A loop arginine gives this site its character: a positively charged side chain in a surface that also offers histidines, aromatic rings and a greasy isoleucine. The target is the Peptidase C39 domain-containing protein from Candidatus Pacearchaeota, and the binder is a 74-residue helical minibinder.

Target sequence: MVLEVPYHRQDKTYTCGPASLKMVLEFFGKILKEKTLARHLGTTKEGTRHTELINFARRKGFYCYVHEGASLHQLKHFIDMGLPAIVNYTEPSEDEGHYSVVVGHRKGGIIMHDPWNGEKFVIKEKDFQQRWHDHHRTFNCRGWILVLSKKRFSIGREFNPIKR

Starting binder sequence: MTEEELKELVAKEVKSAKTELEKNDYLFFFQMFLKKKGIDLEEVLANRELAEKSIKEFVKKLKEKGGKPYEVLK

A model of the two together, with the target as the first chain:
């Protein structure tokens, strides 16, 4: 199963965060340019911070499920619910810390709209699980996931929309 | 109680959850189990007796599914 998420290739080498958020927002019917998102997210050549992605989505009226230490089973569960997921992983082309959108899964594979590696980019589950981390000067994470919803998740680790 | 406290309580009843990843996995699917049952997570966090009862029901289903939390919802 593959969710119908509009694909967007990142404009710059460091804009994978804005590009990933753009795709997910468009899935929910909210169209914003990557450049506009990069500005609001405070994106620099160092990338985009987790907190900026979360808070922007909340200001746009979304419930956000956020977790560090997520499992493949949790990721697949969100996809099966019809919700695309933003992940922070080390991508295989340049071995760089990266944001991407998981849009589907199949036997042994994860299907992404990856802002750098392409539309419906397939990575083996074992490879994704090994790569589901990001090491940076200011943070180190494994199993990071962000899922947006118009409805309350009614489970822990969610953030409510920011009213106004 | 806090979500962290609930995580540890679920892990205690499951008995086989050793790593933080395993504990997080059991907590996630326990919370989905509550949602499927129409049990409010906030009520569970505020009521230890309800939490313990709900966890025992979850563990019973978990055992029926061979200890695989992602199968409990099926």
């Amino acid at each position: 199963m593959v969710l119908e998420v509009p694909y967007h290739r990142q404009d710059k080498t460091y804009t994978c965060g804005p590009a990933s958020l753009k795709m997910v927002l468009e899935f929910f019917g909210k169209i914003l340019k990557e450049k506009t998102l990069a500005r609001h997210l405070g994106t620099t050549k160092e990338g985009t911070r987790h907190t900026e992605l979360i808070n922007f989505a909340r200001r746009k009226g979304f419930y956000c499920y956020v977790h560090e230490g997520a499992s493949l089973h949790q990721l697949k569960h969100f996809i099966d619910m019809g919700l695309p997921a933003i992940v922070n992983y080390t991508e295989p082309s340049e071995d760089e810390g990266h944001y991407s959108v998981v849009v589907g899964h199949r036997k042994g594979g994860i299907i992404m709209h990856d802002p750098w590696n392409g539309e419906k980019f397939v990575i083996k589950e074992k490879d994704f699980q090994q790569r589901w981390h990001d090491h940076h000067r200011t943070f180190n994470c494994r199993g990071w996931i962000l899922v947006l919803s118009k409805k309350r998740f009614s489970i822990g680790r969610e953030f409510n929309p920011i009213k106004r | 109680m806090t979500e962290e406290e609930l995580k540890e309580l679920v892990a205690k009843e499951v008995k086989s959850a050793k790593t933080e990843l395993e504990k997080n996995d059991y907590l996630f699917f326990f919370q989905m189990f509550l949602k499927k049952k129409g049990i409010d997570l906030e009520e569970v966090l505020a009521n230890r007796e309800l939490a313990e009862k709900s966890i025992k029901e979850f563990v019973k289903k978990l055992k029926e599914k061979g200890g695989k939390p992602y199968e409990v919802l099926k």

The arginine is target R157. It shares a loop with R152, F153, I155 and G156. A target helix supplies H73, Q74, H77, F78 and M81, strands add Y65 and H67, and a second loop brings G69 and S71.

The starting binder meets this surface mostly with its second helix. Binder N24, F28, Q31 and K35 are spaced three or four residues apart, so they share one side of that helix. F28 lies against Y65, Q74, H77, F78 and I155, while N24 touches H67 and hydrogen-bonds to R157. From helix 1, binder E3 forms a salt bridge with R157. From helix 3, L41 touches I155, and Y70 in the C-terminal loop rests on H73.

All structures here are computed models, and every verdict on binding is a prediction drawn from how the modelled interface scores, not a laboratory measurement. Each trial is compared with the baseline, the best design so far.

## Trial 1: E3K, K35Y, Y70H

This trial makes three edits at once: E3K in helix 1, K35Y in helix 2 and Y70H in the C-terminal loop. Together they rank worse, and the baseline stays as it was.

In the baseline, E3 has a salt bridge with target R157 and a hydrogen bond to that residue's backbone. K35 hydrogen-bonds to the backbone of F153, and Y70 covers H73. The model of the variant is too uncertain to show what replaces these contacts. E3K does put a positive charge where a negative one faced an arginine, which probably doesn't help, but the three edits can't be separated.

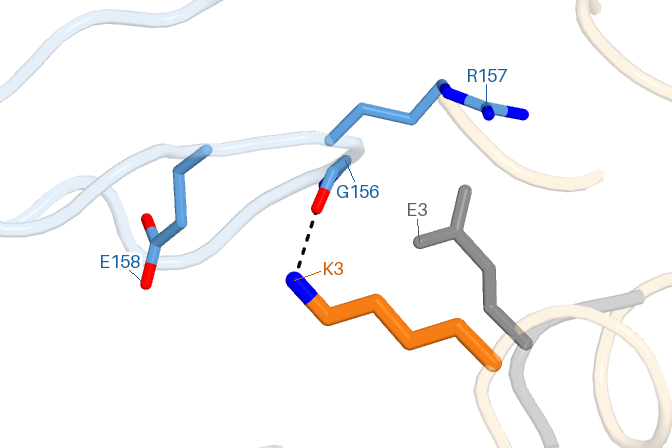
Binder E3K beside target G156, R157 and E158, with the old side chain in gray, the new one in orange and the target's residues in blue. Only one of the repeated predictions is pictured each time, with dashes for its possible hydrogen bonds; the text counts only contacts that most of the models share.

## Trial 2: L27N

L27N swaps a greasy side chain in helix 2 for a small polar one. The variant is superior by the score, so N27 is carried forward into the new baseline.

The contacts don't explain this. L27 only grazes target R157, and N27 has no lasting contact with the target at all. Elsewhere, the salt bridge between binder E3 and R157 disappears, which would normally count against a design. The gain is best treated as a prediction without a visible cause.

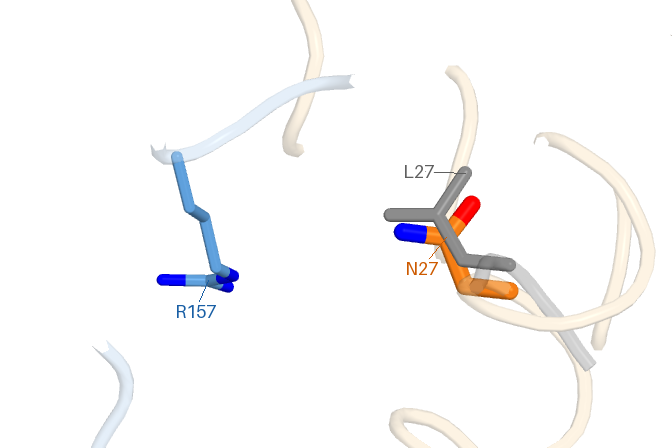
Binder L27N and its nearest target neighbour, R157.

## Trial 3: N24D

N24D, in the middle of the helix 2 face, turns a neutral amide into a negatively charged acid of nearly the same size. It is predicted to weaken binding by a large margin, and the baseline keeps N24.

In the baseline, N24 touches target H67 and its side chain hydrogen-bonds to the backbone of G69. For D24 the model doesn't settle on a placement that can be trusted, so there are no new contacts to compare. The structure therefore gives no clear reason for the size of the drop.

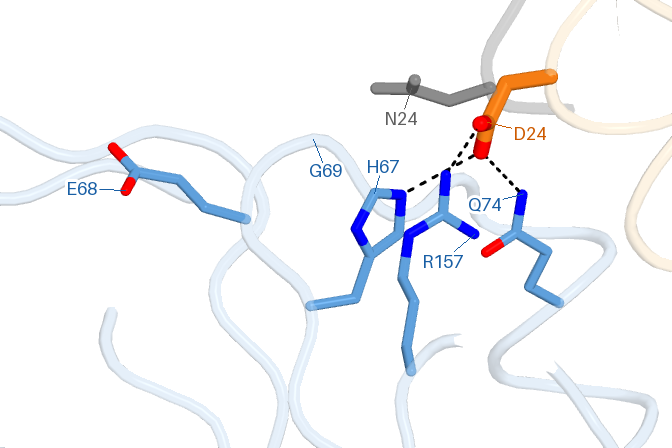
Binder N24D among target residues H67, E68, G69, Q74 and R157.

## Trial 4: Q31W

Q31W replaces a medium-sized polar side chain in helix 2 with the largest aromatic one. The variant ranks worse, and Q31 stays in the baseline.

Q31 touches target I155 and hydrogen-bonds through its side chain to the backbone of G156. W31 keeps I155 and lies against G156, but that hydrogen bond is gone. Other contacts go too: N24 loses its hydrogen bond to the backbone of G69, D25 its contact with S71, and L41 its contact with I155. A likely reading is that the bulk of the tryptophan costs more among its neighbours than it earns on the loop.

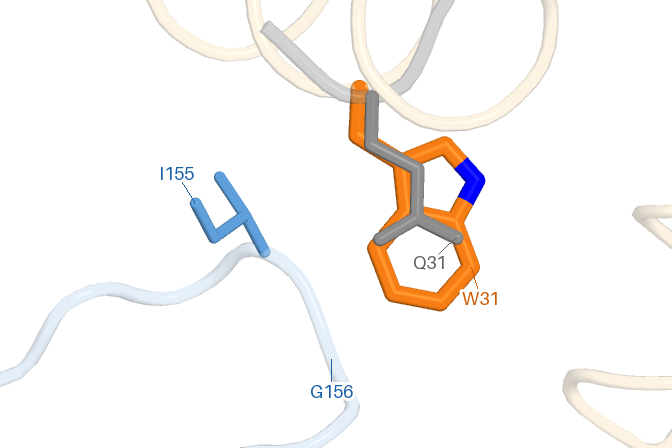
Binder Q31W against target I155 and G156.

## Trial 5: L21E, N24D, Q31W

Here three helix 2 edits are made together: L21E, N24D and Q31W. The combination is predicted to boost binding by a large margin, and all three edits join the baseline, alongside N27.

D24 now hydrogen-bonds to target H67 and Q74, still touches H67, and forms a salt bridge with R157. W31 spreads over I155, G156 and R157. Binder D25 gains a hydrogen bond to Q74 but loses its contact with S71, and F28 no longer reaches I155. E21 has no lasting contact, whereas L21 had touched G69 and S71.

The acid at position 24 probably suits R157 because their charges are opposite. Even so, N24D and Q31W each ranked worse when made alone on this same baseline, and L21E has not been tried alone. The gain belongs to the combination, and no single edit can claim it.

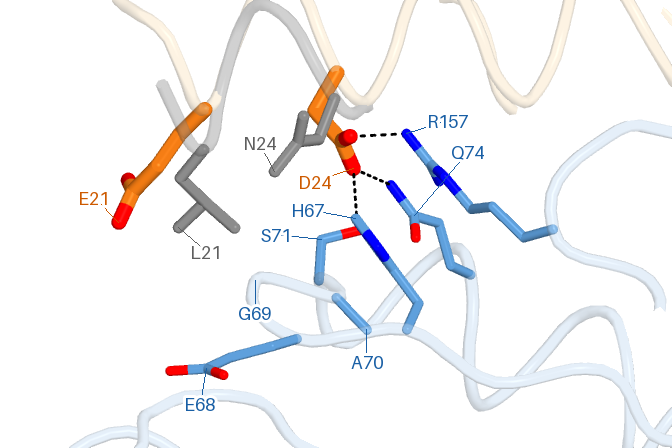
Binder N24D and L21E near target H67, E68, G69, A70, S71, Q74 and R157.

## Trial 6: W31L

W31L trims the new tryptophan to a smaller greasy side chain that has no ring. The edit is expected to hurt, and W31 remains in the baseline.

W31 covers target I155, G156 and R157, while L31 reaches only I155. Binder F28 recovers a contact with I155, but that doesn't make up the difference. The simplest inference is that leucine is too small to cover the loop as tryptophan does. This trial changes position 31 alone, so it supports tryptophan there in the present design.

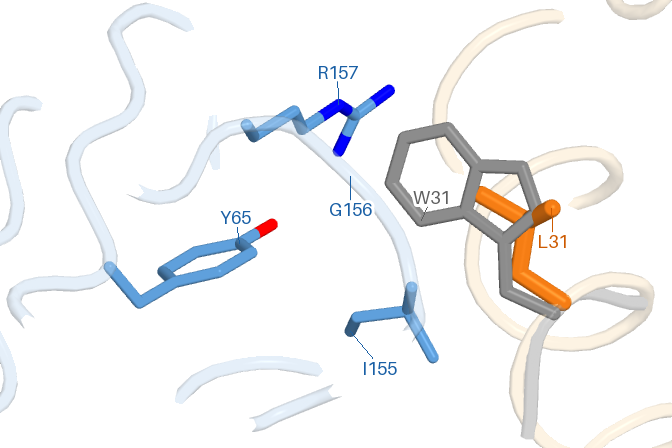
Binder W31L facing target Y65, I155, G156 and R157.

## Trial 7: F28R, L41R, L73I

F28R and L41R put positive charges on helices 2 and 3, and L73I reshapes a greasy side chain near the C-terminus. The set ranks far worse, so the baseline is unchanged.

In the baseline, F28 sits against target Y65, Q74, H77 and F78, L41 touches I155, and L73 just reaches H77. The variant is modelled in a different pose, on other parts of the target. There R28 touches F121 and hydrogen-bonds through its side chain to the backbone of N117. R41 forms a salt bridge with target D11 but lies close to the like-charged R9, and I73 only brushes S93.

Swapping greasy side chains for charged ones probably removes part of what holds the original pose, though the trial can't say which edit matters most.

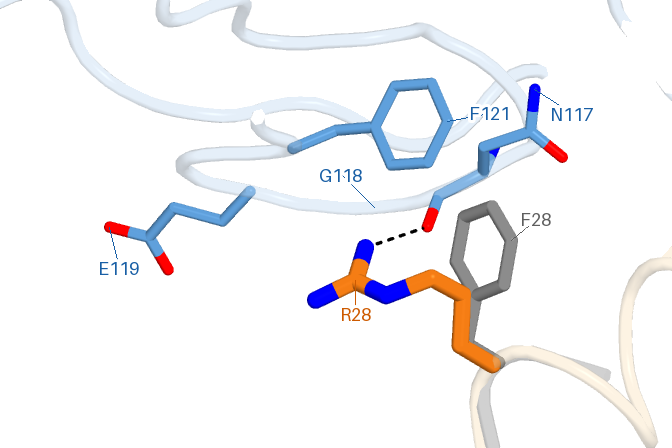
Binder F28R near target N117, G118, E119 and F121, with the old binder laid onto the new pose.

## Trial 8: N27L

N27L changes the polar side chain at position 27 back to leucine. It is predicted to strengthen binding, and L27 returns to the baseline.

The residue itself does little in either form, since both N27 and L27 only skim target R157. The visible change is elsewhere: binder E3 regains its salt bridge with R157. That may contribute, but the reverse edit also ranked better earlier, when E3 lost the same salt bridge. The preference at position 27 therefore seems to depend on the rest of the design.

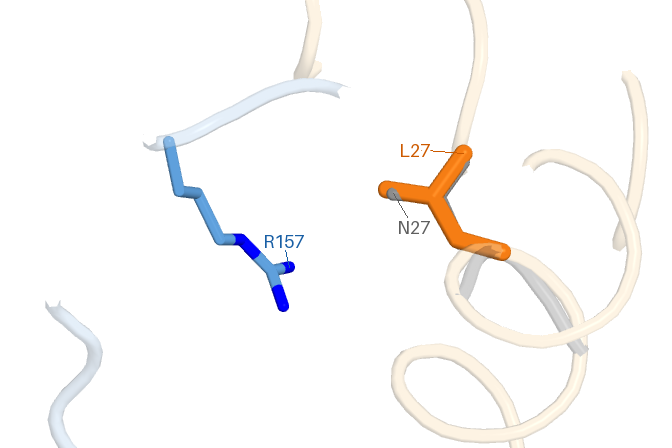
Binder N27L beside target R157.

## Trial 9: F28L

F28L keeps a greasy side chain at the centre of helix 2 but removes its aromatic ring. The variant is inferior by a wide margin, and F28 stays.

F28 touches four target residues: Y65, Q74, H77 and F78. The model gives no dependable placement for L28, so its contacts can't be listed. As an inference, greasiness alone is not enough here, and the flat ring matters among the target's own aromatic side chains.

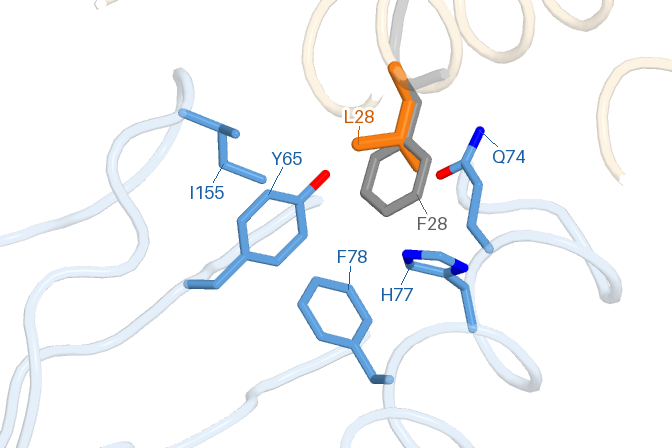
Binder F28L with target Y65, Q74, H77, F78 and I155, the variant laid onto the earlier design's pose.

## Trial 10: E3W, D24Q, L73H

This trial combines E3W in helix 1, D24Q in helix 2 and L73H near the C-terminus. It is expected to hurt badly, and none of the three edits is kept.

Two of them remove a negative charge that faces target R157, because E3 and D24 both form salt bridges with it. D24 also hydrogen-bonds to H67 and Q74, while L73 has only a slight contact with H77. The variant's own contacts are too uncertain to read. Losing both charges opposite an arginine is a plausible cause, but the share of each edit is unknown.

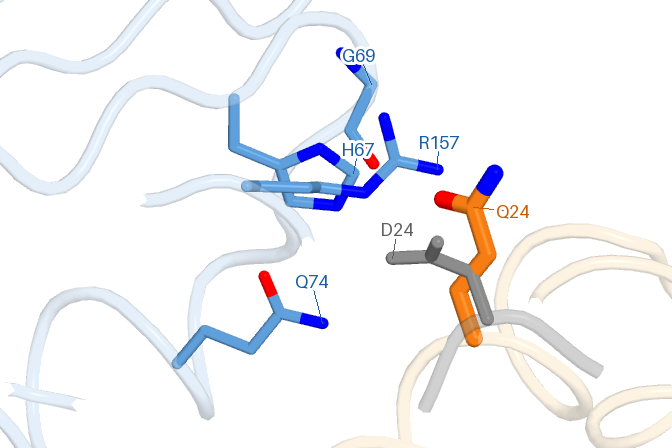
Binder D24Q near target H67, G69, Q74 and R157.

## Trial 11: W31L

W31L is the same edit as in trial 6, now made with leucine rather than asparagine at position 27. It again ranks worse, and W31 is retained.

The contacts change as they did before. L31 holds on to target I155 but gives up G156 and R157, and binder F28 picks up I155. The smaller side chain probably leaves part of the loop uncovered, and the residue at position 27 doesn't alter that result.

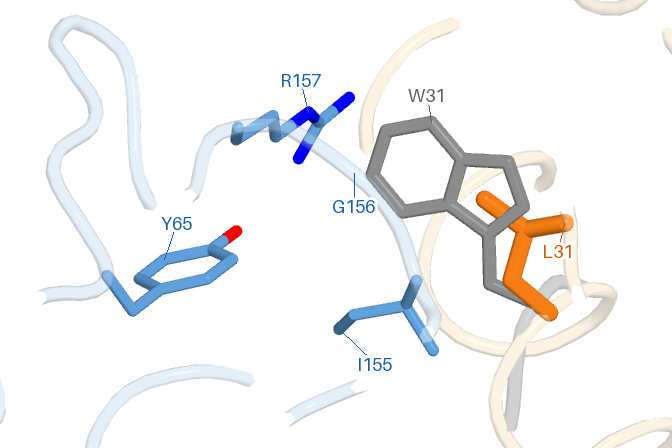
Binder W31L with target Y65, I155, G156 and R157, on the design that carries L27.

## Trial 12: F29L

F29L makes the ring-to-leucine swap one position further along helix 2. The edit is predicted to diminish binding by a large margin, so F29 stays in the baseline.

F29 rests on target H73, Q74 and H77. L29 can't be placed reliably, so nothing can be said about what it touches. The loss is consistent with a need for an aromatic ring beside the two histidines.

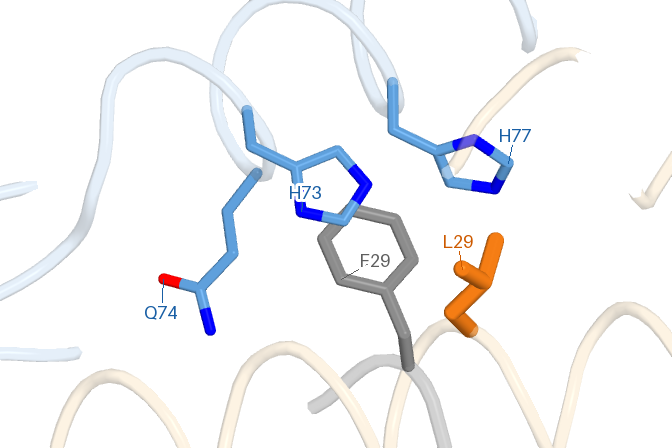
Binder F29L against target H73, Q74 and H77.

## Trial 13: F29M

F29M tries a long, flexible, greasy side chain at the same position. It too ranks far worse, and the baseline is unchanged.

Where F29 covers H73, Q74 and H77, M29 keeps no lasting contact with the target. Methionine is greasy and long enough to reach, but it has no ring and is more flexible. Together with F29L, this suggests that the aromatic ring is what this spot rewards.

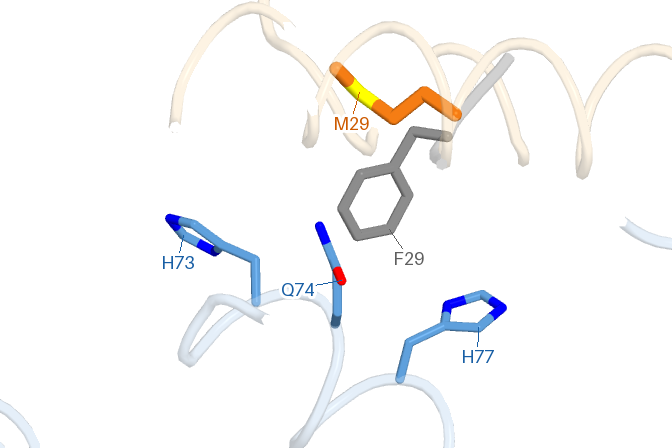
Binder F29M against target H73, Q74 and H77.

## Trial 14: D24E, D25N, F28Y

Three conservative-looking edits fall close together in helix 2: D24E lengthens an acid, D25N neutralizes one, and F28Y adds a hydroxyl to a ring. Together they are expected to hurt by a large margin, and all three are dropped.

D24 and D25 both hydrogen-bond to target Q74. D24 also engages H67 and R157, D25 hydrogen-bonds to S71, and F28 fills the area around Y65, H77 and F78. The variant's placement is not reliable enough to show which of these contacts fail. Each edit alters a residue that touches the target, so any of them could be responsible.

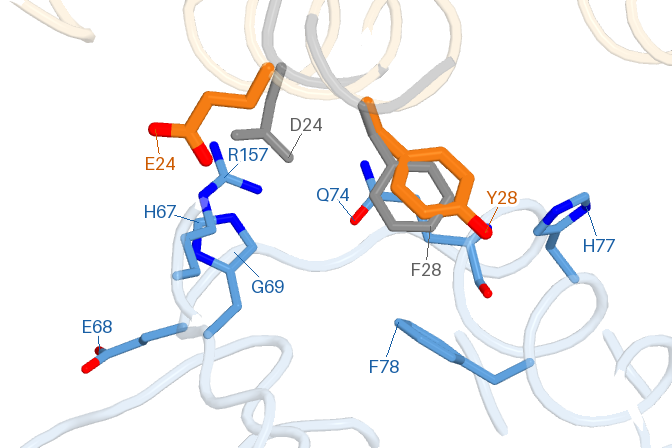
Binder D24E and F28Y near target H67, E68, G69, Q74, H77, F78 and R157, the variant laid onto the earlier design's pose.

## Trial 15: D25E, L41F, Y70L

D25E lengthens an acid in helix 2, L41F enlarges a greasy residue in helix 3, and Y70L removes a ring from the C-terminal loop. The trio ranks far worse, and the baseline holds.

Before the edits, D25 hydrogen-bonds to target S71 and Q74, L41 touches I155, and Y70 lies on H73. The new contacts can't be read with any certainty. The result advises against this combination without showing which residue is the sensitive one.

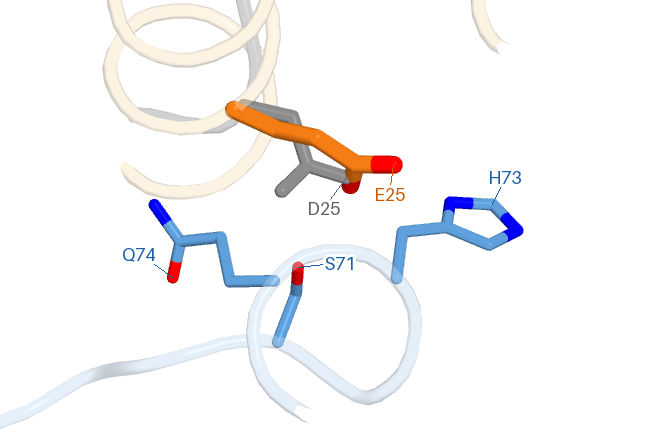
Binder D25E near target S71, H73 and Q74.

## Trial 16: W31Q

W31Q puts the starting design's glutamine back at position 31. The variant is far inferior by the score, and W31 stays.

Q31 regains its side-chain hydrogen bond to the backbone of target G156 and still touches I155, and F28 again reaches I155. What goes missing is the tryptophan's contact with R157 and its broad cover of the loop. In this design, that aromatic surface appears to be worth more than one hydrogen bond.

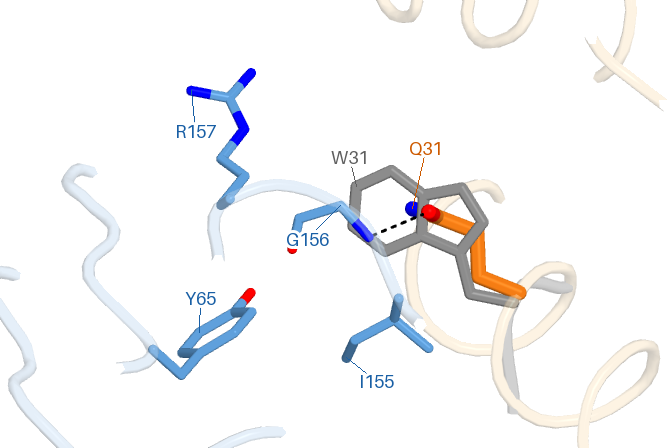
Binder W31Q facing target Y65, I155, G156 and R157.

## Trial 17: D24L

D24L replaces the acid at the heart of the polar contacts with a greasy side chain. It is predicted to weaken binding strongly, and D24 is kept.

D24 hydrogen-bonds to target H67 and Q74 and pairs with R157. The position of L24 is uncertain in the model, but leucine's side chain can form neither hydrogen bonds nor a salt bridge. That loss is the likely reason for the drop.

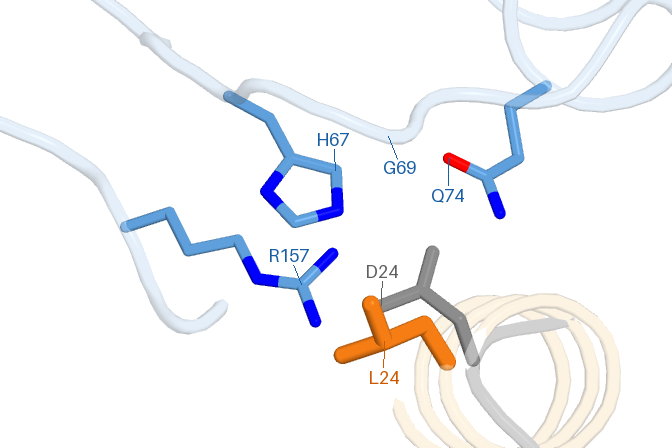
Binder D24L near target H67, G69, Q74 and R157, the variant laid onto the earlier design's pose.

## Trial 18: D24H

D24H keeps a polar side chain but gives up the negative charge. It ranks far worse, and the baseline still carries D24.

This time the contacts are readable. H24 still touches and hydrogen-bonds to target H67, but the hydrogen bond to Q74 and the salt bridge with R157 are gone. Binder E3 also loses its salt bridge with R157, while binder E42 gains one with R152. The new pairing doesn't compensate, which fits the idea that R157 needs an acid opposite it.

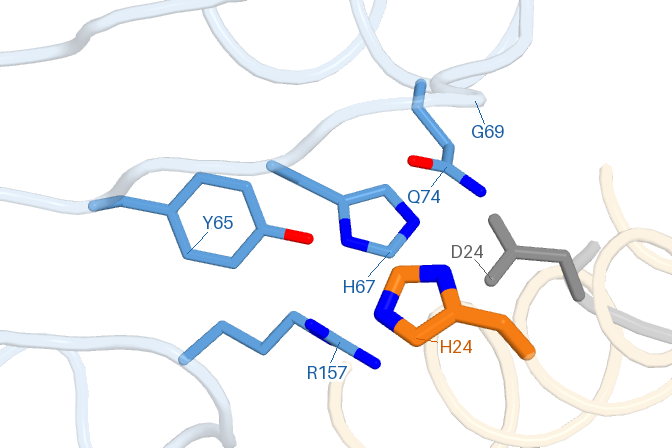
Binder D24H with target Y65, H67, G69, Q74 and R157.

## Trial 19: E3W

E3W exchanges the helix 1 acid for a large aromatic side chain, this time as a single edit. The variant ranks worse, and E3 stays.

W3 touches both G156 and R157 of the target, one residue more than E3 does, but it can't form the salt bridge with R157. Wider contact probably doesn't repay the lost charge pairing here.

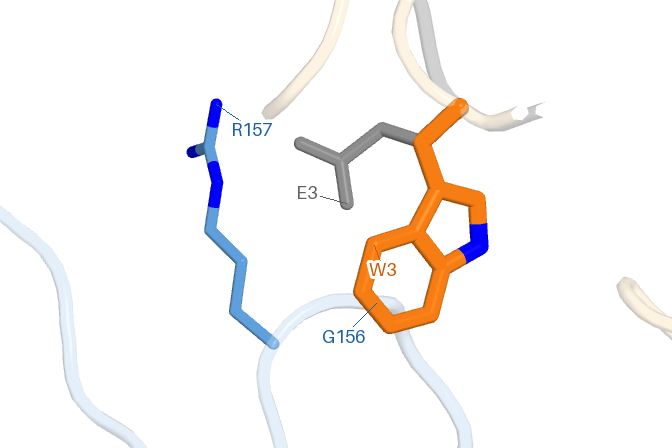
Binder E3W beside target G156 and R157.

## The final design

The best design is the baseline as it stands after trial 8. It differs from the start by L21E, N24D and Q31W, with leucine back at position 27, and is predicted to bind far better than the starting design.

Final binder sequence: MTEEELKELVAKEVKSAKTEEEKDDYLFFFWMFLKKKGIDLEEVLANRELAEKSIKEFVKKLKEKGGKPYEVLK

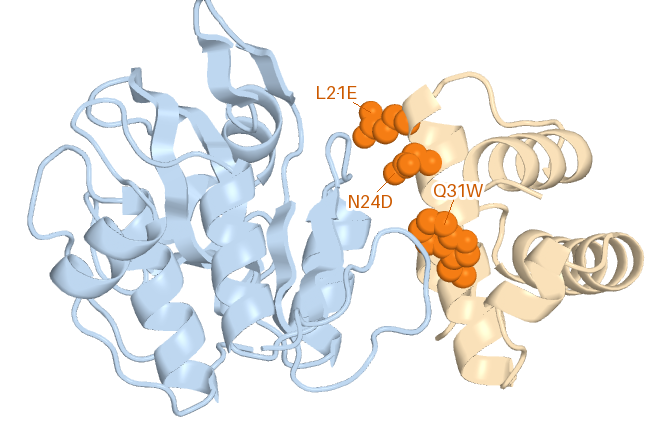
The whole final complex, with the target in pale blue, the binder in pale orange and the side chains that differ from the start as orange spheres.

## What this target wants from a binder

The predictions favor a second helix that offers an acid, two phenylalanines and a tryptophan to the target.

At position 24 they favor aspartate, which meets target H67, Q74 and R157. Leucine and histidine each rank far worse there, and glutamine and glutamate fare no better within larger sets. The aspartate has a condition, though: it ranked far worse when introduced alone and paid off only alongside L21E and Q31W. E21 itself has no lasting contact, so its part remains open.

Positions 28 and 29 favor phenylalanine, set against Y65, Q74, H77 and F78 for the first and H73, Q74 and H77 for the second. Losing the ring at either one is predicted to be costly, even when the replacement is greasy.

Position 31 favors tryptophan over I155, G156 and R157 once the other two edits are present. Before that, it ranked worse than glutamine.

Position 3 favors glutamate, a second negative charge for R157. Tryptophan is a poorer choice, and lysine also lost, though only in company with other edits.

Position 27 has no fixed rule, since its preference changed with the surrounding design. D25, K35, L41 and Y70 all touch the target, but they were changed only in groups, so keeping them is the cautious choice rather than a proven need.

The main things to avoid are removing the acids that face R157, trading away the rings that cover the histidines and the loop, and judging an edit at this interface by its result in a single background.